Biochemist: Let's start with the surface the binder covers.

Structural biologist: The target is small ribosomal subunit protein bS6 from a Microgenomates-group bacterium, and the binder is a nanobody. The covered patch is mostly β-strand, with greasy side chains, a few aromatic rings and both acids and bases within reach.

Biochemist: Here are the two chains.
Target: MINTFPFVMIITMRSYELTLILNAGLDKSSQEKVLTKIKKIIDDSGGKMGKVEEWGKRQLSYPIKKQKEGVYLLLTLELEGKEAKKIEEKLKLEESVLRHLLIRKE
Starting nanobody: EVQLVESGGGQVETGGSLRLSCQASGSTPSIHIMAWFRQRPGKEREFVATIWVSDGFKTYGSSVKGRFTISRDNAKSTVYLQMNSLKPEDTAVYYCYALSRRGQSWGQGTQVTVSS

Co-folded model of the target and the binder:
Amino acid sequence: MINTFPFVMIITMRSYELTLILNAGLDKSSQEKVLTKIKKIIDDSGGKMGKVEEWGKRQLSYPIKKQKEGVYLLLTLELEGKEAKKIEEKLKLEESVLRHLLIRKE
Amino acid sequence: EVQLVESGGGQVETGGSLRLSCQASGSTPSIHIMAWFRQRPGKEREFVATIWVSDGFKTYGSSVKGRFTISRDNAKSTVYLQMNSLKPEDTAVYYCYALSRRGQSWGQGTQVTVSS
Repeated sequence: MINTFPFVMIITMRSYELTLILNAGLDKSSQEKVLTKIKKIIDDSGGKMGKVEEWGKRQLSYPIKKQKEGVYLLLTLELEGKEAKKIEEKLKLEESVLRHLLIRKE
Repeated sequence: EVQLVESGGGQVETGGSLRLSCQASGSTPSIHIMAWFRQRPGKEREFVATIWVSDGFKTYGSSVKGRFTISRDNAKSTVYLQMNSLKPEDTAVYYCYALSRRGQSWGQGTQVTVSS
């Protein structure tokens, strides 16, 4: 009898793009720590953080969390679809994350 | 998919103004962010301005804030770049950009030339 179920090998992963605006008031080492913390959030969800494109420091049209500037990043992610909303809730709790936009790619 | 067509480029003297337009077509309800980038002679393409479709939140490059204004006509899926107080260093090909569920889309670019 073949008693092996394929459930262990079935992971429904989706491709996402995550746009982030981070607090630009931190020094570079502190900004790297924030990115490391974001990577941990993704890893703990069973996801995978891919390429990080840095678009650089930007002036904001209005202050967010008293910041007039932000660092703009675009990340590629692989996530289970059910984890996407949980990750967004965790990002909302991060003081150094001024804005995020998570888009599932089609 | 999303197609982008820029217009409004041309030649203008220092201190002058131009208004660029970018009309999006295709799967436009899936657009989340529209933006302008530029490529100056001998330089890599650089960010100019973004507008977030959901709430109109905007960002600007530091060299253009206060002089350039991005705006969007929600009814026409058109984004604009009002460029005031133009300088020779603003000479570049300006590209429209859209980020949607279909990925990134770029226009073909429009030349802006600012003479002394």
Residue numbers simply count along each chain. How does the starting nanobody sit?

Structural biologist: CDR2 lies along the target's R99–L101 stretch and the S61 loop, while CDR3 reaches I103 and E106. Keep in mind that every structure and every change in binding we discuss is a model's prediction, not a laboratory observation.

Biochemist: Take W52D/F57V in CDR2 together with R102Y in CDR3.

Structural biologist: This mutant underperforms in silico by a wide margin, so the start remains the best design so far. W52 had covered R99, H100 and L101 and hydrogen-bonded to Y72; F57 had nestled among I21, L60, Y62, I64 and R99; R102 had a salt bridge with E106. The model finds no reliable pose for the mutant. Losing two large aromatics and a charge probably hurts, but the mutations can't be separated here.

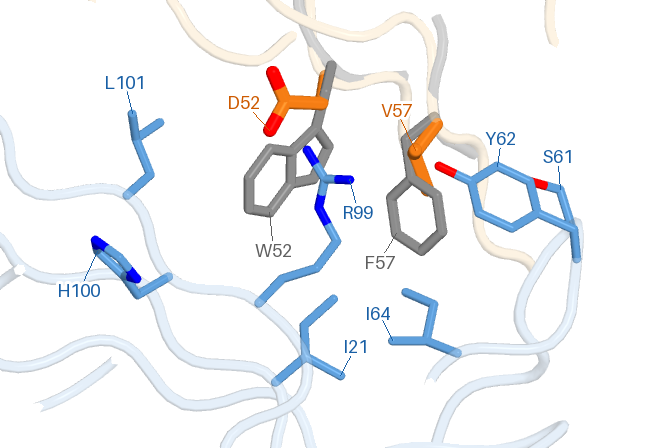
W52D and F57V, new side chains in orange over the old in gray, laid onto the earlier design's pose beside target residues I21, S61, Y62, I64, R99, H100 and L101 in blue. Only one of the repeated predictions is pictured each time, with dashes for its possible hydrogen bonds; the text counts only contacts that most of the models share.

Biochemist: Next, K58T, at the end of CDR2.

Structural biologist: Predicted binding is weaker, and K58 stays. The backbone at 58 keeps its hydrogen bonds to the target's S61, and the threonine side chain even adds one. On contacts alone this should look harmless, so they don't explain the loss.

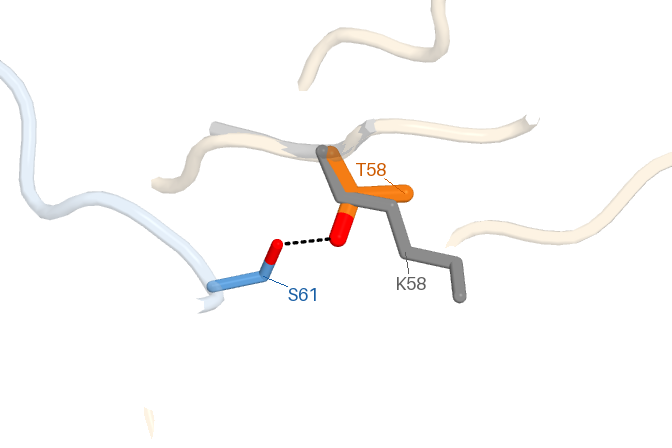
K58T beside target residue S61.

Biochemist: L99S, in CDR3?

Structural biologist: There is essentially no predicted change, so it isn't carried forward. L99 rests against the target's I103; S99 hydrogen-bonds to E17 instead. Elsewhere, H32 loses L101 and R101 loses its salt bridge with E106. The new polar contact may roughly offset those losses.

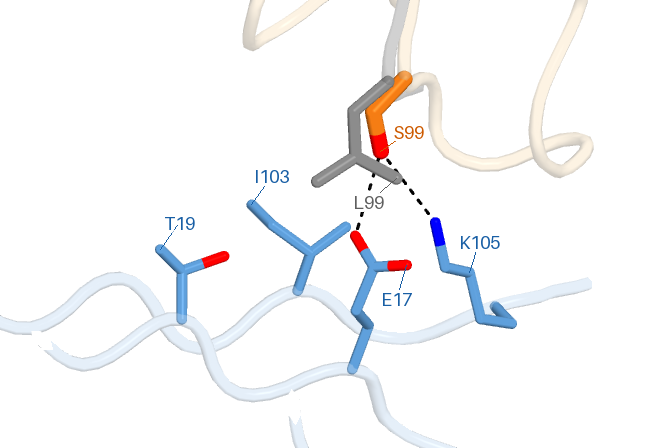
L99S beside target residues E17, T19, I103 and K105.

Biochemist: And R102Y, this time alone?

Structural biologist: The predicted effect is strongly negative, and R102 is kept. The arginine forms a salt bridge with the target's E106. Tyrosine has no charge to replace it, which is a likely reason, though the model offers no trustworthy pose to check.

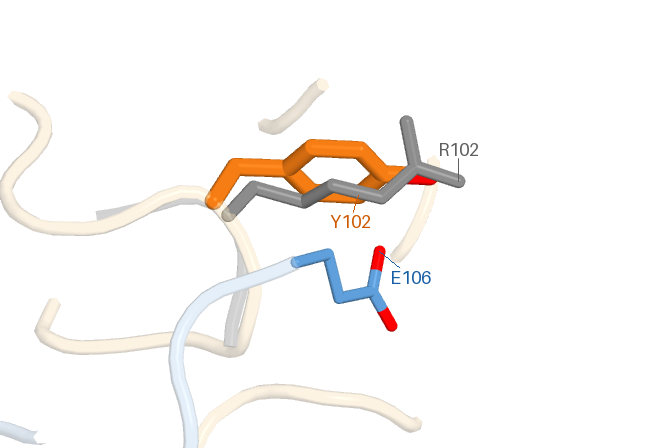
R102Y, laid onto the earlier design's pose, beside target residue E106.

Biochemist: Consider I33V in CDR1, W52F in CDR2 and L99V in CDR3, made together.

Structural biologist: The triple mutant is predicted to bind far more weakly and is dropped. I33 touches L101, L99 touches I103, and W52 has its hydrogen bond to Y72. Both valines are smaller than what they replace, and phenylalanine can't make that hydrogen bond. Any of these could matter; without a dependable pose, none can be singled out.

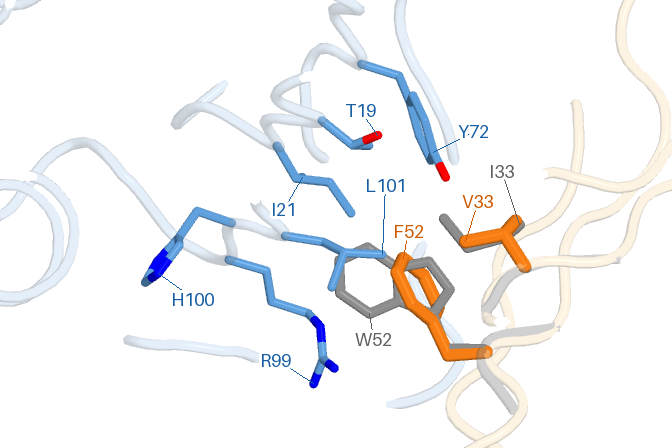
W52F and I33V, laid onto the earlier design's pose, beside target residues T19, I21, Y72, R99, H100 and L101.

Biochemist: Y97N/L99N/S100T puts three mutations into CDR3.

Structural biologist: It falls far behind in silico, and the start still leads. Y97 stacks its bulk against the target's W55, L99 sits on I103, and S100 only grazes I103. Giving up the ring at 97 is a plausible cost, but the model has no firm pose and the three mutations remain entangled.

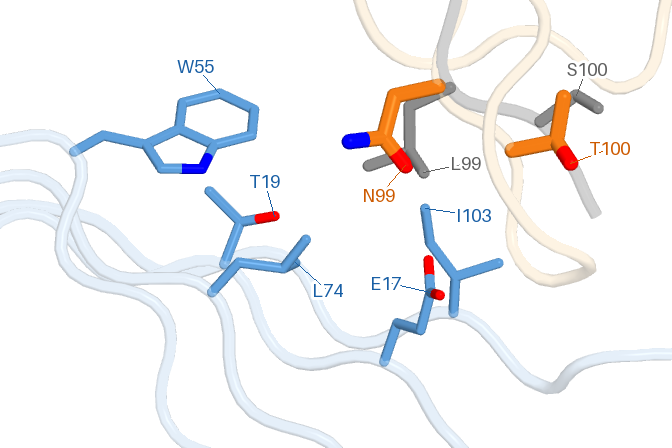
L99N and S100T, laid onto the earlier design's pose, beside target residues E17, T19, W55, L74 and I103.

Biochemist: What about D55Q in CDR2?

Structural biologist: It underperforms in silico, clearly though not drastically, so D55 stays. The aspartate forms a salt bridge with the target's R99. Q55 finds no lasting partner, and the neighbouring F57 loses its contact with R99 too. Glutamine is polar but uncharged, which probably accounts for the loss.

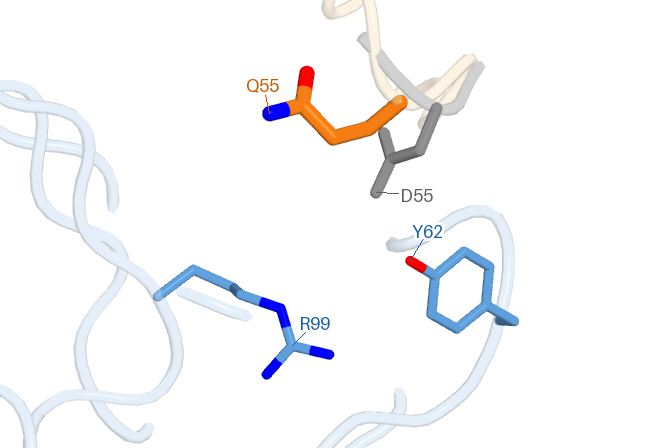
D55Q beside target residues Y62 and R99.

Biochemist: R102L?

Structural biologist: Predicted binding is much weaker, and R102 is retained. Leucine, like tyrosine before it, has no positive charge to offer E106. Two different neutral side chains failing here fits the idea that the charge matters, even though no solid pose emerges.

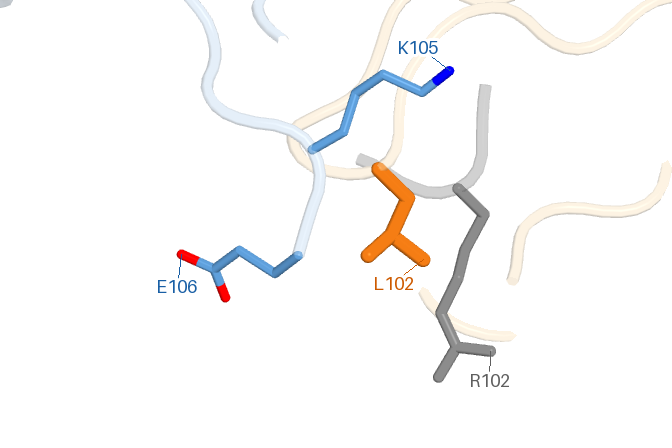
R102L beside target residues K105 and E106.

Biochemist: Now D55P with L99E and R101K.

Structural biologist: The predicted effect is heavily negative, and nothing is carried forward. Proline can't keep D55's salt bridge with R99, and L99E brings a negative charge near the target's E17. R101 had both a salt bridge and a backbone hydrogen bond with E106; lysine at least preserves its charge. With three mutations and no credible pose, the blame can't be divided.

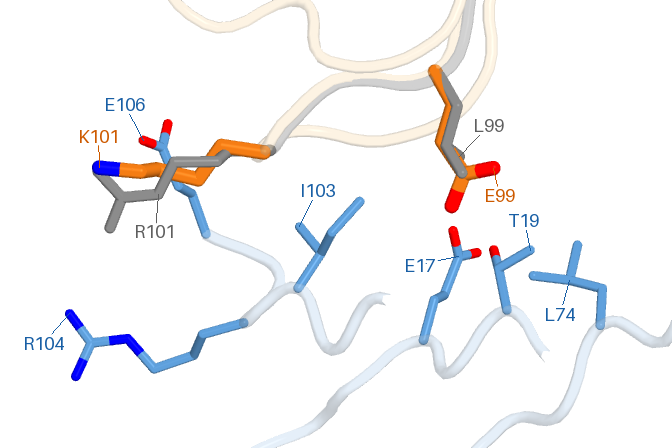
R101K and L99E, laid onto the earlier design's pose, beside target residues E17, T19, L74, I103, R104 and E106.

Biochemist: W52Y, then, one aromatic for another.

Structural biologist: This one outperforms the start in silico and becomes the best design so far. Y52 still covers R99 and L101, but gives up H100 and the hydrogen bond to Y72. Meanwhile the binder's T50 gains a hydrogen bond to the target's R58, which may more than repay the loss.

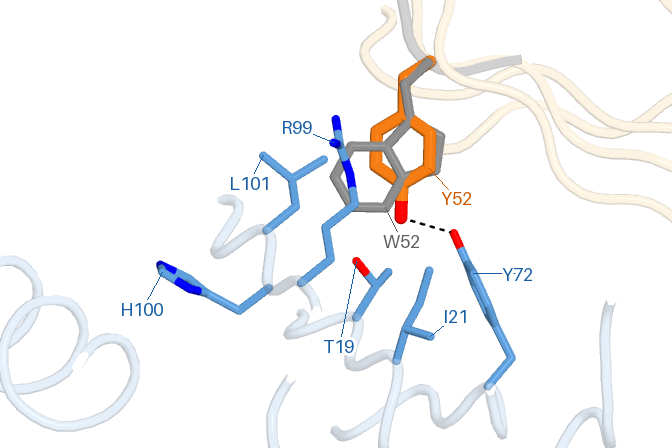
W52Y beside target residues T19, I21, Y72, R99, H100 and L101.

Biochemist: With Y52 in place, H32Y in CDR1?

Structural biologist: The mutant is predicted to be far worse, so H32 stays for now. Histidine lies against L101 and I103, and a tyrosine ring could reasonably do the same. The model gives no secure pose, and the contacts don't say why it fails.

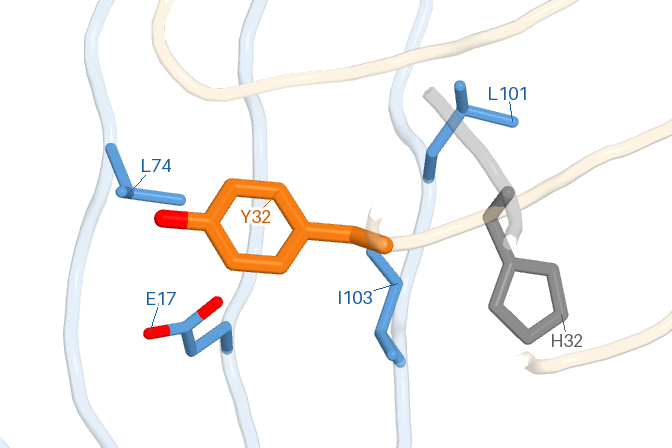
H32Y beside target residues E17, L74, L101 and I103.

Biochemist: K58T again, on the Y52 background?

Structural biologist: Predicted binding drops sharply, and K58 is kept once more. Its listed hydrogen bonds to S61 come from the backbone, so they don't reveal what the lysine side chain contributes. This time the model can't even settle on a pose.

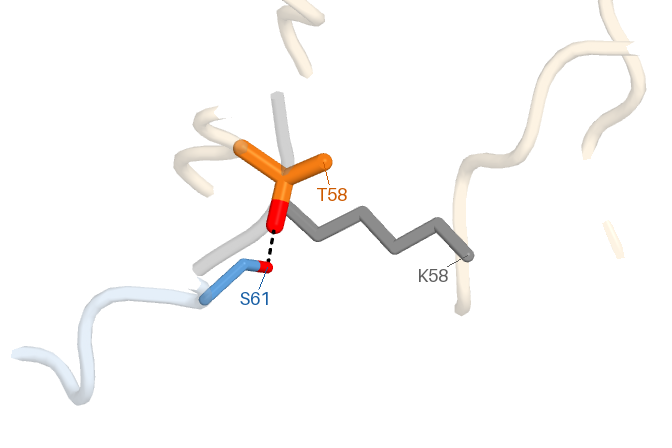
K58T, on the Y52 background, beside target residue S61.

Biochemist: And Y52A?

Structural biologist: It does far worse in silico, so Y52 remains. The tyrosine covers R99 and L101, whereas alanine is too small to fill that space. Loss of the aromatic surface is the likely reason, though no reliable pose confirms it.

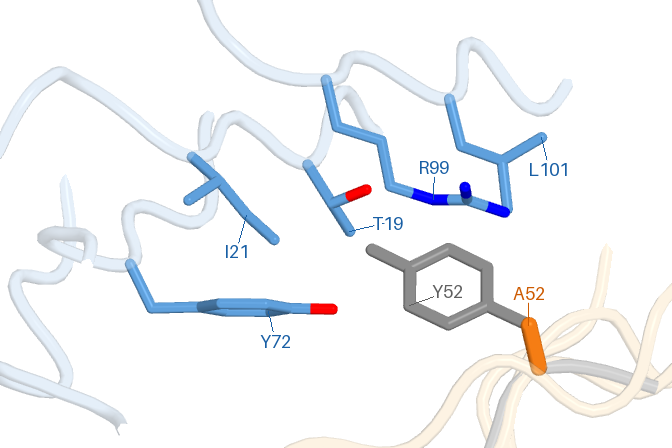
Y52A, laid onto the earlier design's pose, beside target residues T19, I21, Y72, R99 and L101.

Biochemist: In CDR3, R101Y?

Structural biologist: The predicted effect is strongly negative, and R101 stays. The arginine has a salt bridge and a backbone hydrogen bond with E106, although it also sits near the target's like-charged R104. Tyrosine gives up the charge and brings in a bulky ring. Either could hurt, but with no firm pose the contacts don't decide.

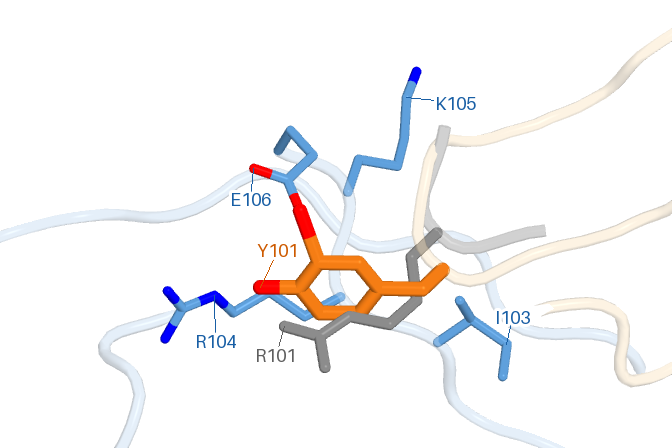
R101Y beside target residues I103, R104, K105 and E106.

Biochemist: Y52R/G103K/Q104H spans CDR2 and CDR3.

Structural biologist: Predicted binding is much weaker, and the best design so far is unchanged. Y52R removes the ring and places a positive charge by the target's R99, a probable liability. G103 had only a glancing contact with E17, and Q104 rested on L74. The model can't pose this mutant, so the individual effects stay unresolved.

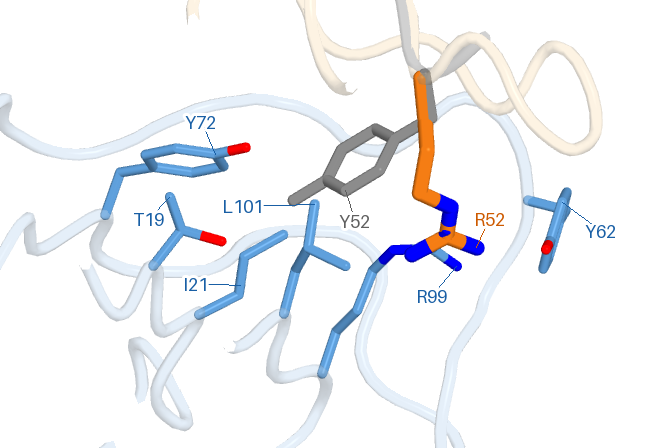
Y52R, laid onto the earlier design's pose, beside target residues T19, I21, Y62, Y72, R99 and L101.

Biochemist: H32Y returns, now with R101S and Q104R.

Structural biologist: The triple mutant outperforms by a wide margin in silico, and all three mutations are carried forward. Y32 keeps the contacts with L101 and I103. S101 loses the salt bridge but still hydrogen-bonds to E106. The binder's new R104 stays against L74 and adds salt bridges to E17 and E53. Those opposite charges are an appealing explanation, but no mutant isolates them.

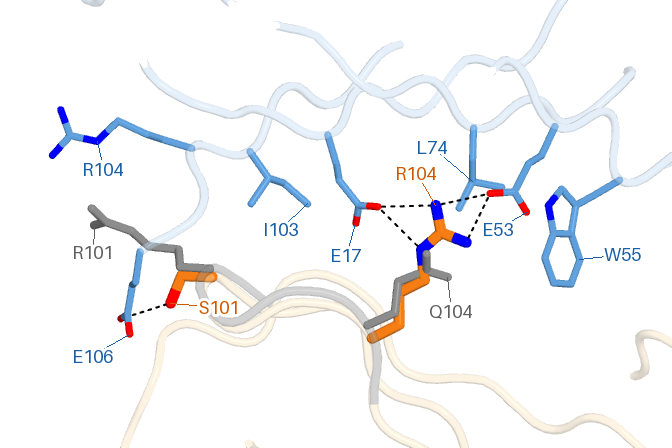
R101S and Q104R beside target residues E17, E53, W55, L74, I103, R104 and E106.

Biochemist: From there, S101D?

Structural biologist: It is predicted to be far worse, so S101 stays. The hydrogen bonds to E106 vanish, leaving D101 only faint contact with I103, E106 and the target's R104. S62 also loses Q59, while the binder's R104 gains contact with E17. Aspartate beside E106 puts two negative charges together, which likely hurts.

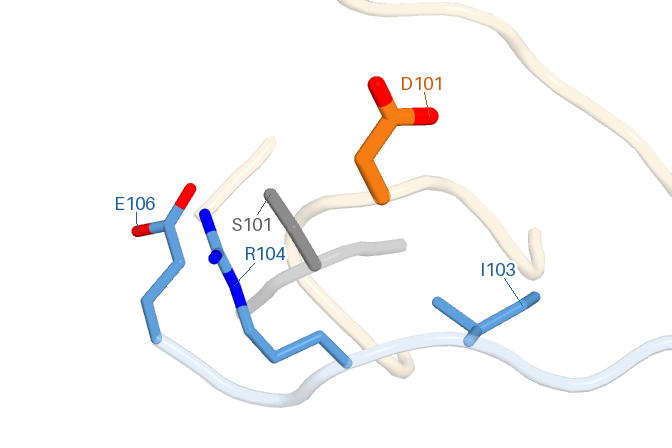
S101D beside target residues I103, R104 and E106.

Biochemist: And L99N, by itself on this background?

Structural biologist: Predicted binding is stronger, and N99 is carried forward. It keeps the contact with I103 and adds hydrogen bonds to E17 and K105. The backbone of S100 also bonds to K105, and the binder's R104 now touches W55. A polar side chain that can reach both charged neighbours probably helps.

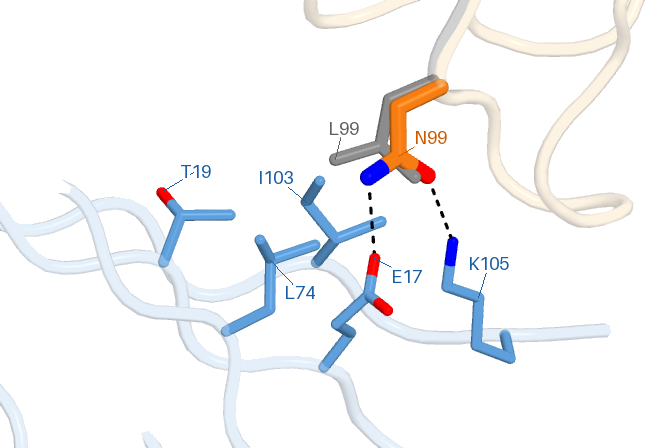
L99N beside target residues E17, T19, L74, I103 and K105.

Biochemist: So which design comes out on top?

Structural biologist: The one carrying H32Y/W52Y/L99N/R101S/Q104R, which is predicted to bind far more strongly than the start.
Final nanobody: EVQLVESGGGQVETGGSLRLSCQASGSTPSIYIMAWFRQRPGKEREFVATIYVSDGFKTYGSSVKGRFTISRDNAKSTVYLQMNSLKPEDTAVYYCYANSSRGRSWGQGTQVTVSS

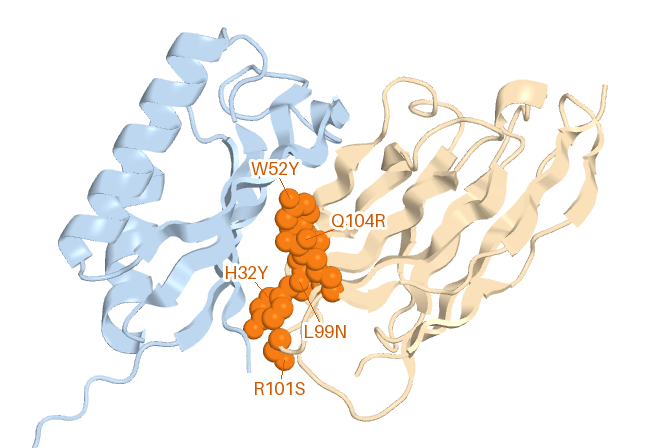
The whole final complex, with the target in pale blue, the binder in pale orange and the side chains that differ from the start as orange spheres.

Biochemist: What does this target want from a binder?

Structural biologist: In CDR2, the predictions favor an aromatic at 52 over R99 and L101. Tyrosine beats tryptophan, and alanine fails; phenylalanine was only seen in company. Position 55 wants an acid for R99, since neutral glutamine loses. Keep K58, though the reason is unclear. F57 fills a greasy pocket, but its one replacement came in a group.

Biochemist: And CDR3?

Structural biologist: At 99, asparagine is favored in the final setting, while serine merely matched leucine in the starting one. At 101, a small polar serine works alongside its partners; avoid aspartate near E106. Arginine at 104 suits E17 and E53, though its own share of the gain is unproven. R102 looked essential in the starting design, but it has no listed contact in the final one, so its role there is open.

Biochemist: What about the rest?

Structural biologist: Y32 depends on context: it loses alone, yet belongs to the winning trio. I33 and Y97 sit against L101 and W55, and are best left greasy and aromatic, respectively, until tested singly. Overall, the predictions favor aromatic cover on the strand, charges matched to their opposites, and no added acid beside E106.